# Reshaping a minibinder against an Aeromonas glutamyl-tRNA amidotransferase

A lone phenylalanine is the only aromatic residue in this binding site on a glutamyl-tRNA amidotransferase from Aeromonas. It sits in a loop, while most of the site is helical and mixes methionines, serines and glycines with charged side chains. The starting design against this surface was a helical minibinder of 94 residues.

Target sequence, possibly one domain of the protein: MTELSLLARIKADLLTARKARQANVVSVLNPLVAEASAPGFNDGKRESTDAEVVKVINGFISGIDLCIEKSGGKANESQEFELSLLKQYLPELMPHEELNGIIDGIISKGGYSKISDMKSIMSDLSVHAGRFDGKAAGELVKKKLLGNK

Starting binder sequence: SKEAKKIADQLFLEFLAGEIGKKVAEIKKKYGNKESAALKELVDLKDTFRKQTYGEKVDEAKTTLRKIIKILKDNYSEFDLKDLIEAAEALLSD

Backbone model:
Amino acid sequence: MTELSLLARIKADLLTARKARQANVVSVLNPLVAEASAPGFNDGKRESTDAEVVKVINGFISGIDLCIEKSGGKANESQEFELSLLKQYLPELMPHEELNGIIDGIISKGGYSKISDMKSIMSDLSVHAGRFDGKAAGELVKKKLLGNK
Amino acid sequence: SKEAKKIADQLFLEFLAGEIGKKVAEIKKKYGNKESAALKELVDLKDTFRKQTYGEKVDEAKTTLRKIIKILKDNYSEFDLKDLIEAAEALLSD
């Protein structure tokens, strides 16, 4: 199976949205393509890698989350649409139950029990990087470590 | 390995960005109606830290984290900081 690069998929979607006159989609994807193209272009005029594009997408999402936070914590309709659209391009994350089991296994095998052990736990988790959200994983690890009292 | 450590640090920074965001929101809820210089700086550093973290600027994020921890210790010790500081110091120690 030959897969399109993530950047190529986003570019194709932008073209489709332009042809369909979906202004709300174009307003998000046009700047995304511009920013996501820069890493590869600036490094020998190559196509940006999927990892580089994911980094740009996460930056856009983080920026929208920050705007929501500064506005009192409730996303408006436009922000919800933008977040939903951007998140479609992120790699599919493992189910919560799978992540939970992996973390339980790491904690049990390593005998970890303290917050200072999080450094070692994150190191062990790093073999699964890209398949989970680091913020969510850290929250779960902290909960499990503190829940042992 | 060097690459595994960088990935592990990145994951840990993502966690800390969330925890610092929550703590700053808690502090803003108590003190946010009046702008103190410390609170303004803390909010700006929190935003910078999040941007650096998701920009994978690990060394810059660590530098910003040190500043955040200092402000929290110096000005906001009445908040429960123990776990946050312990986690941050674990990341910052090499």

All structures and binding effects described here were computed, and none was measured. In each round, a script edited the working design, meaning the best binder so far, and the variant was compared with it.

At the start, the binder's helix 1 ran along the target from Met118 to Lys142, passing the loop that holds Phe132. Helix 2 met the target between Ser62 and Lys70, and helix 4 touched the target's Ile115, Ser116 and Leu146.

## Round 1: Glu14Asp + Asp83Leu + Asp94Asn

It would seem from the prediction that Glu14Asp + Asp83Leu + Asp94Asn left affinity for the target far lower. The variant could not be placed reliably on the target, so only its former contacts were available to interpret.

Glu14, in helix 1, had hydrogen-bonded to the backbone of target Gly134, and the shorter aspartate may have fallen short of it. Asp83, in helix 4, had rested against target Leu146, while the terminal Asp94 had only grazed target Lys119. Both lost their negative charge. The damage could not be assigned to any one edit, and the starting binder remained the working design.

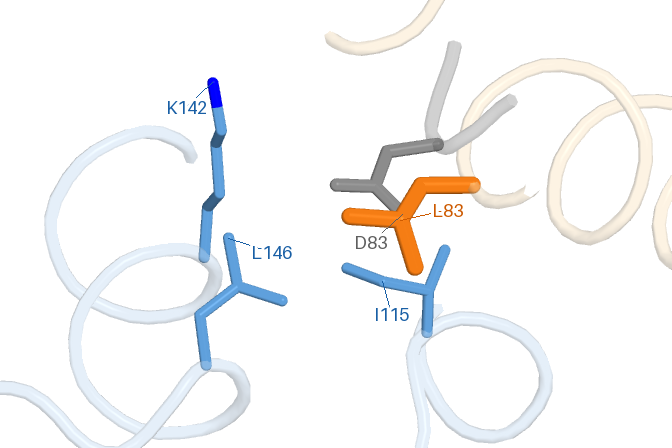
Asp83Leu near target Ile115, Lys142 and Leu146, with the old side chain in gray, the new one in orange and target residues in blue. Each close-up shows one of several predicted models, with close polar atoms joined by dashes; the text goes by what most predictions agree on, which may be fewer bonds.

## Round 2: Glu19Asp + Lys22Val + Tyr54Asn

In this binder, Glu19Asp + Lys22Val + Tyr54Asn sharply reduced predicted binding. Again, no dependable bound structure emerged.

In helix 1, Glu19 had formed a salt bridge with target Lys142, and Lys22 had paired with target Glu139. Aspartate shortened the first side chain, and valine removed the charge of the second. In helix 2, asparagine replaced the ring that Tyr54 had laid against target Ser62. Any of these changes might have loosened the complex, and none was kept.

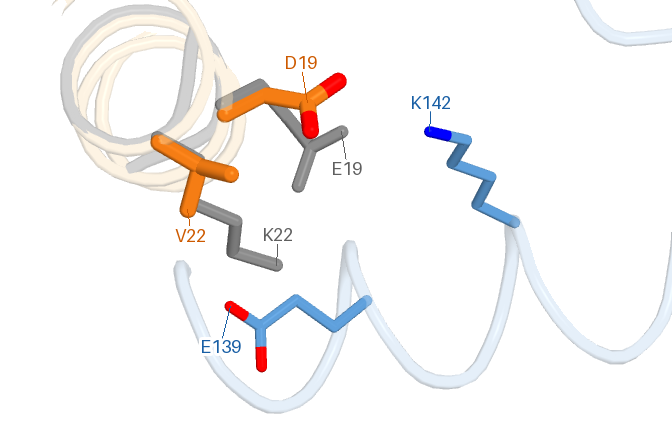
Glu19Asp and Lys22Val beside target Glu139 and Lys142, with the variant laid onto the earlier design's pose.

## Round 3: Ile7Glu

Following Ile7Glu, the binder was expected to hold the target less tightly. Ile7, early in helix 1, had leaned on target Ser126. Glutamate kept that contact and also reached target Ala129, but found no partner for its charge.

Further along the helix, Glu14 lost both its hydrogen bond and its packing with target Gly134. An unpaired charge and a disturbed neighboring contact plausibly outweighed the added reach, and the edit was set aside.

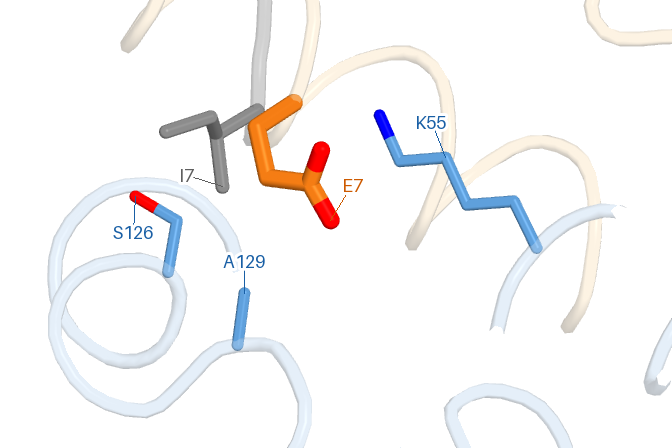
Ile7Glu with target Lys55, Ser126 and Ala129.

## Round 4: Phe15Trp + Asp47Lys + Gly55Val

Due to Phe15Trp + Asp47Lys + Gly55Val, the modelled interaction was severely undermined. The variant had no trustworthy placement on the target.

Phe15, in helix 1, had nestled among target Met118, Gly138, Glu139 and Lys142, and tryptophan demanded more room there. Asp47, in helix 2, had paired with target Lys70, so lysine could have turned an attraction into a repulsion, although it also removed an acid from beside target Glu69. Valine added bulk where the binder's Gly55 had just brushed the target's Lys55. The effects could not be separated, and all three edits were dropped.

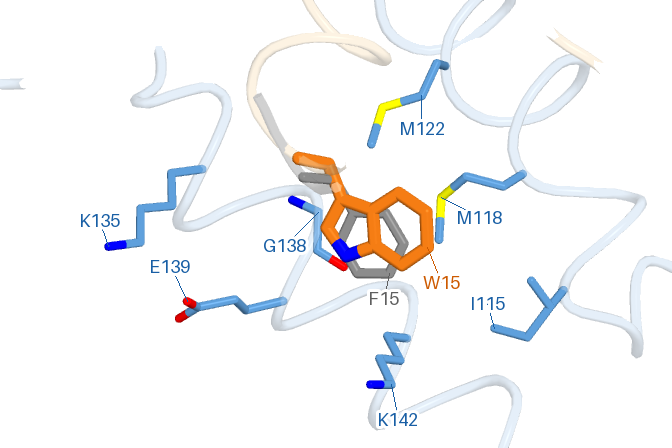
Phe15Trp among target Met118, Met122, Gly138, Glu139 and Lys142.

## Round 5: Phe12Asp + Glu14Arg + Gly21Lys

It would seem that Phe12Asp + Glu14Arg + Gly21Lys left computed affinity much lower. The binding mode of this helix 1 variant was too uncertain to show new contacts.

Phe12 had covered target Met118, Met122 and Lys119. A small, charged aspartate is a poor match for methionines, which made that edit a reasonable suspect. However, arginine also replaced the Glu14 that bonded to target Gly134, and lysine replaced a glycine lying at the fringe of target Glu69. The working design was unchanged.

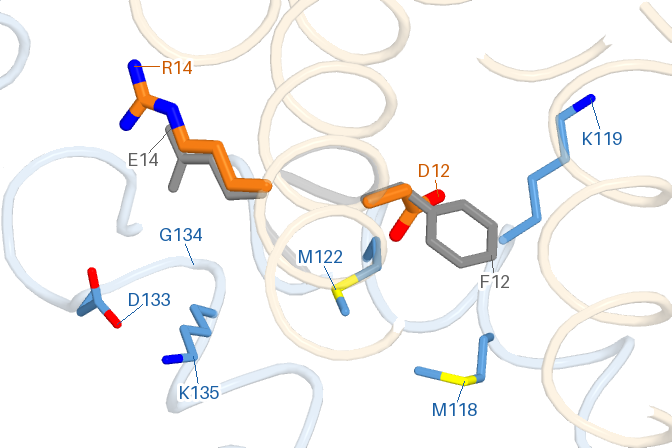
Phe12Asp and Glu14Arg near target Met118, Met122, Asp133 and Gly134, with the variant laid onto the earlier design's pose.

## Round 6: Phe15Trp

In this binder, Phe15Trp alone greatly reduced predicted binding. Tryptophan kept the phenylalanine's neighbors, extended to target Ile115 and Met122, and hydrogen-bonded to the backbone of target Gly138.

Elsewhere, however, binder Glu14 came away from target Gly134, and Glu86 in helix 4 lost its hydrogen bond to the backbone of target Ser116. The larger ring may have wedged the two proteins out of alignment, a reminder that a residue can gain contacts at the expense of the whole interface. Phe15 stayed.

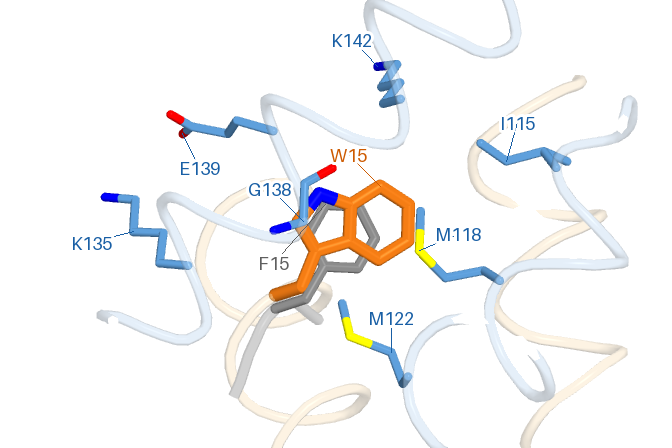
Phe15Trp with target Ile115, Met118, Met122, Gly138 and Lys142.

## Round 7: Glu14Gln + Phe15Tyr + Thr53Val

Following Glu14Gln + Phe15Tyr + Thr53Val, the binder was predicted to bind about as tightly as the working design. Glutamine preserved the hydrogen bond to target Gly134 while removing a negative charge from beside target Asp133. Tyrosine touched the same residues as phenylalanine, and position 53 in helix 2 made no lasting contact in either form.

The backbone of binder Ala90 gained a hydrogen bond to target Lys119, while Ile7 left target Ser126 and Asp83 left target Leu146. These small shifts may have balanced out, and the edits were not adopted.

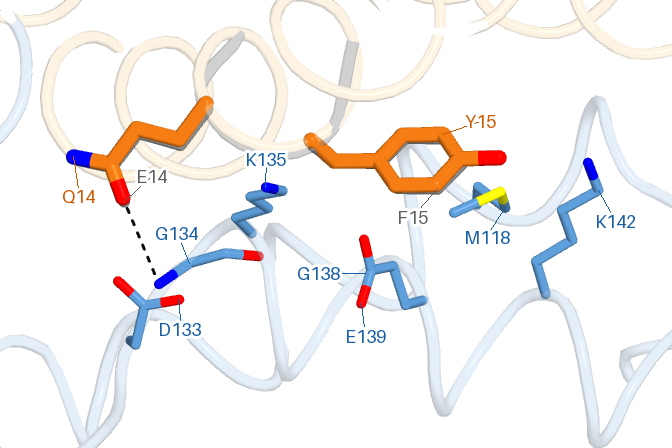
Phe15Tyr and Glu14Gln near target Met118, Asp133, Gly134 and Gly138.

## Round 8: Glu19Tyr

Due to Glu19Tyr, the computed interaction was weakened. Tyrosine lay against target Lys142 but could not reproduce the glutamate's salt bridge. Binder Glu86 also lost its hydrogen bond to target Ser116, although Leu11 gained contact with target Met122.

Glu19 had sat close to the like-charged target Glu139, yet its pairing with the lysine was apparently worth that cost. The glutamate was retained.

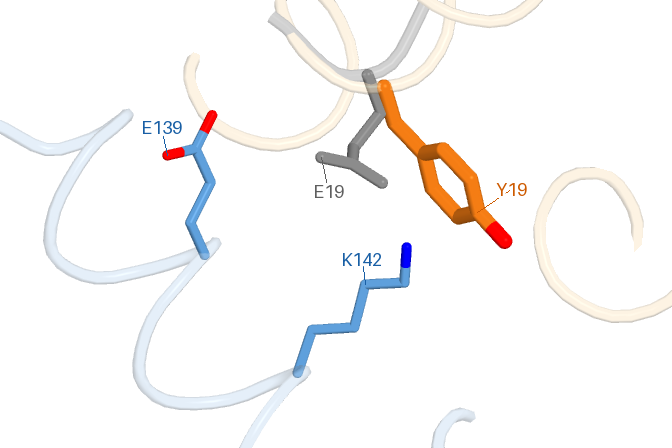
Glu19Tyr beside target Glu139 and Lys142.

## Round 9: Asp83Ala

It would seem that Asp83Ala left predicted affinity far lower. No reliable complex was obtained, and the edit was discarded.

The aspartate's modest contact with target Leu146 did not explain so large an effect, especially as that contact had lapsed in round 7 with no overall penalty. Since the round 1 variant with leucine here had also fared badly, the acid itself may have mattered, perhaps through its charge or its role in the binder's fold.

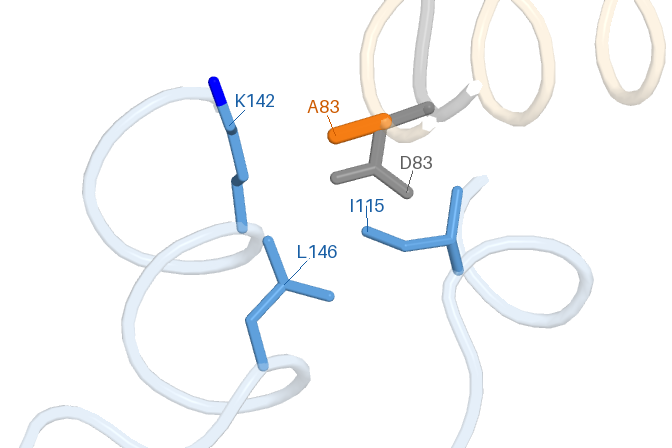
Asp83Ala near target Ile115, Lys142 and Leu146.

## Round 10: Arg50Lys

In this binder, Arg50Lys did not appreciably alter predicted binding. Arg50, in helix 2, had formed a salt bridge with target Glu69, whereas lysine only skimmed target Ser62 and Asp65.

Binder Lys46 also paired with target Glu69, which may have made the arginine's bridge dispensable. With nothing gained, the working design kept Arg50.

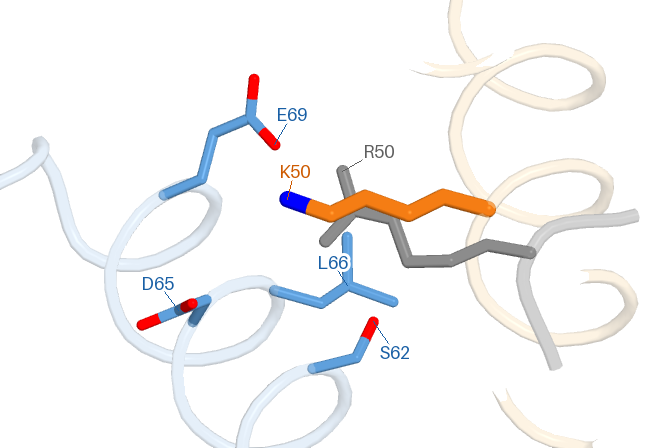
Arg50Lys with target Ser62, Asp65, Leu66 and Glu69.

## Round 11: Ala8Arg

Following Ala8Arg, the binder was expected to hold the target about as tightly as before. Ala8, in helix 1, had touched target Ser123. The long arginine also stretched over target Met122 and Lys119, and the backbone of binder Ala90 gained a hydrogen bond to that lysine.

Bringing a positive charge close to target Lys119 may have cancelled the benefit of the extra packing. The edit was not carried forward.

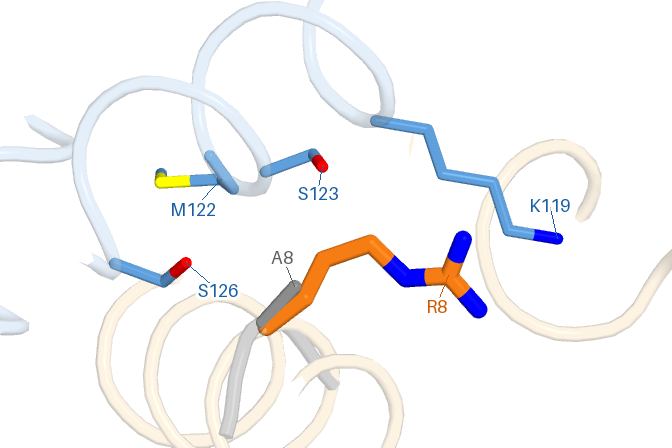
Ala8Arg among target Lys119, Met122, Ser123 and Ser126.

## Round 12: Leu11Ala

Due to Leu11Ala, the modelled interaction was reinforced. Leu11, in helix 1, had pressed against target Ser126 and Phe132. Alanine gave up the serine but still met the phenylalanine, and binder Ile7 now reached target Ala129.

A smaller side chain probably let the helix settle more comfortably against the loop, with a methyl group enough to face the aromatic ring. This variant became the working design.

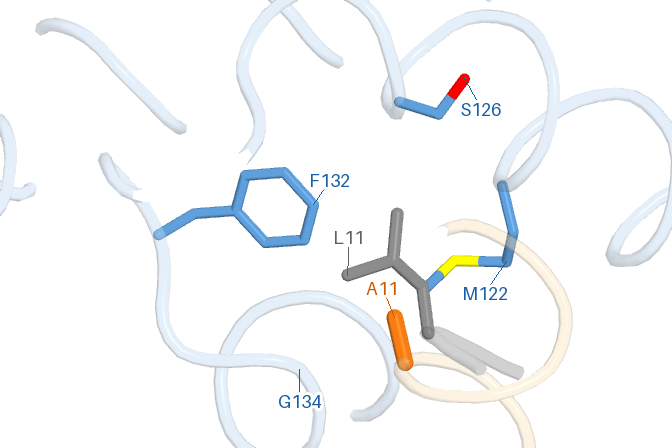
Leu11Ala with target Met122, Ser126, Phe132 and Gly134.

## Round 13: Ala11Leu + Glu14Gln + Phe15Tyr

It would seem that Ala11Leu + Glu14Gln + Phe15Tyr left computed affinity far below that of the new working design. Leucine regained target Ser126, and binder Ile7 lost target Ala129. Gln14 only grazed target Gly134 and Lys135, without the glutamate's hydrogen bond, while Tyr15 kept the phenylalanine's contacts.

Renewed crowding at position 11 would fit round 12, but this round did not isolate it. The same glutamine and tyrosine had been tolerated in round 7, so their acceptability may depend on context. Ala11, Glu14 and Phe15 all stayed.

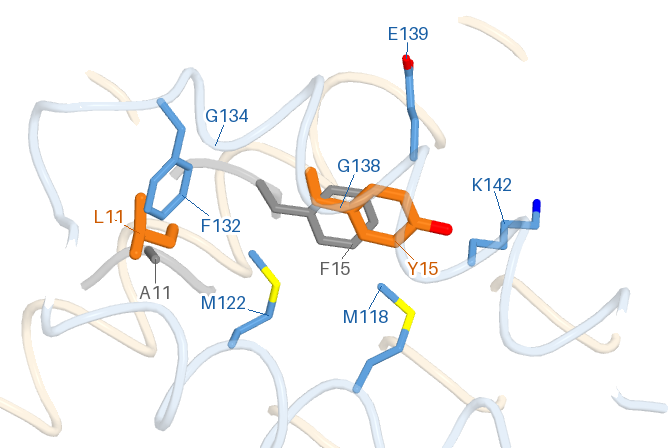
Phe15Tyr and Ala11Leu near target Met118, Met122, Phe132 and Gly138.

## Round 14: Ile7Glu + Lys51Leu + Glu56Gly

In this binder, Ile7Glu + Lys51Leu + Glu56Gly boosted predicted binding. Glu7 left target Ser126, stayed against Ala129 and formed a salt bridge with target Lys55. In the working design, that lysine had paired with the binder's loop residue Glu56, whose glycine replacement made no stable contact. In helix 2, Leu51 took over the lysine's contact with target Leu66, giving it a nonpolar neighbor.

Unlike in round 3, Glu7 had a charged partner. Removing Glu56 may have freed target Lys55, and Ala11 may have helped position the helix. No single edit could be credited, and all three entered the working design.

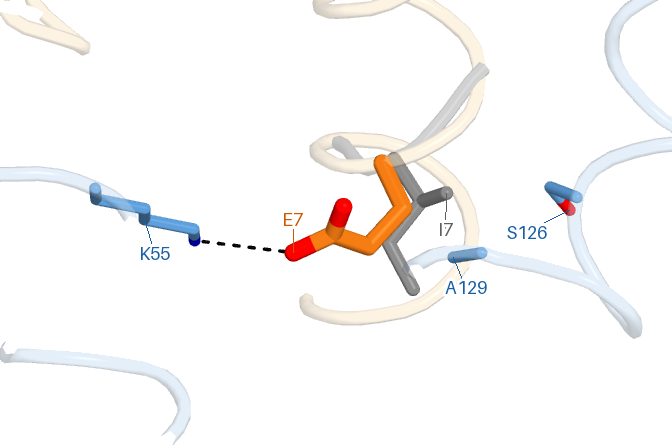
Ile7Glu beside target Lys55, Ser126 and Ala129.

## Round 15: Leu84Ser

Following Leu84Ser, the binder was predicted to bind about as tightly as the working design. Neither leucine nor serine at this helix 4 position made sustained contact with the target, which probably explained the indifference. Binder Glu19 no longer sat close to target Glu139, but this brought no clear benefit, and Leu84 was kept.

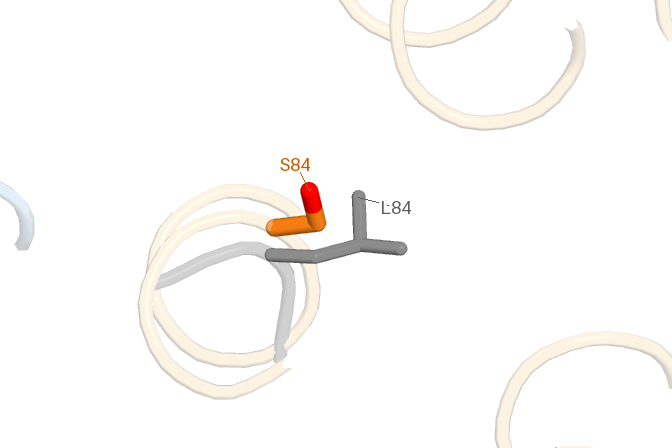
Leu84Ser, with no target residue near enough to be drawn.

## What the target wants from a binder

The best design came from round 14 and carried Ile7Glu + Leu11Ala + Lys51Leu + Glu56Gly. It had a confidently modelled interface and was predicted to bind far better than the starting design.

Final binder sequence: SKEAKKEADQAFLEFLAGEIGKKVAEIKKKYGNKESAALKELVDLKDTFRLQTYGGKVDEAKTTLRKIIKILKDNYSEFDLKDLIEAAEALLSD

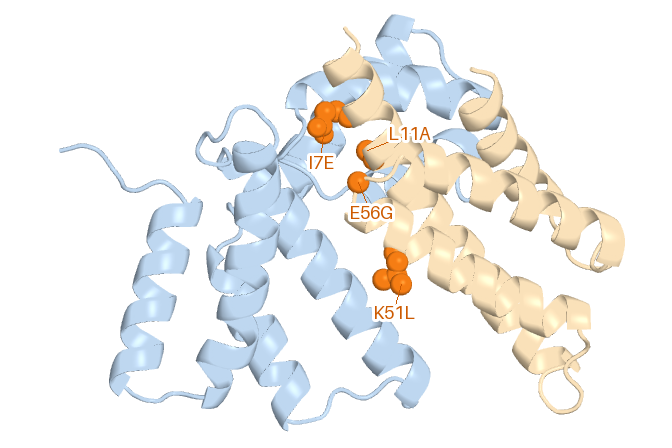
The final complex, with the target in pale blue, the binder in pale orange and side chains that differ from the start as orange spheres.

The predictions favored a close-fitting helix 1, with a small alanine at position 11 facing target Phe132, Phe12 over target Met118 and Met122, and Phe15 against target Gly138. The best design also kept hydrogen bonds to the target's backbone, from Glu14 to Gly134 and from Glu86 to Ser116. One or both were missing in every weaker variant whose contacts could be examined.

Around this core, the predictions favored charges with partners: binder Glu7 with target Lys55, Glu19 with Lys142, Lys22 with Glu139, Lys46 with Glu69, Asp47 with Lys70 and Asp94 with Lys119. Leu51 against target Leu66 and Tyr54 against target Ser62 supplied packing from helix 2. Many of these residues were never changed alone, so their individual worth remained uncertain. Positions 8, 50 and 84 tolerated the substitutions tried.

The predictions argued against tryptophan at position 15, leucine in place of Ala11, an unpaired acid at position 7, and trading Glu19 for tyrosine. They also argued against replacing Asp83, which ended up against target Ile115 and mattered more than its contacts suggested.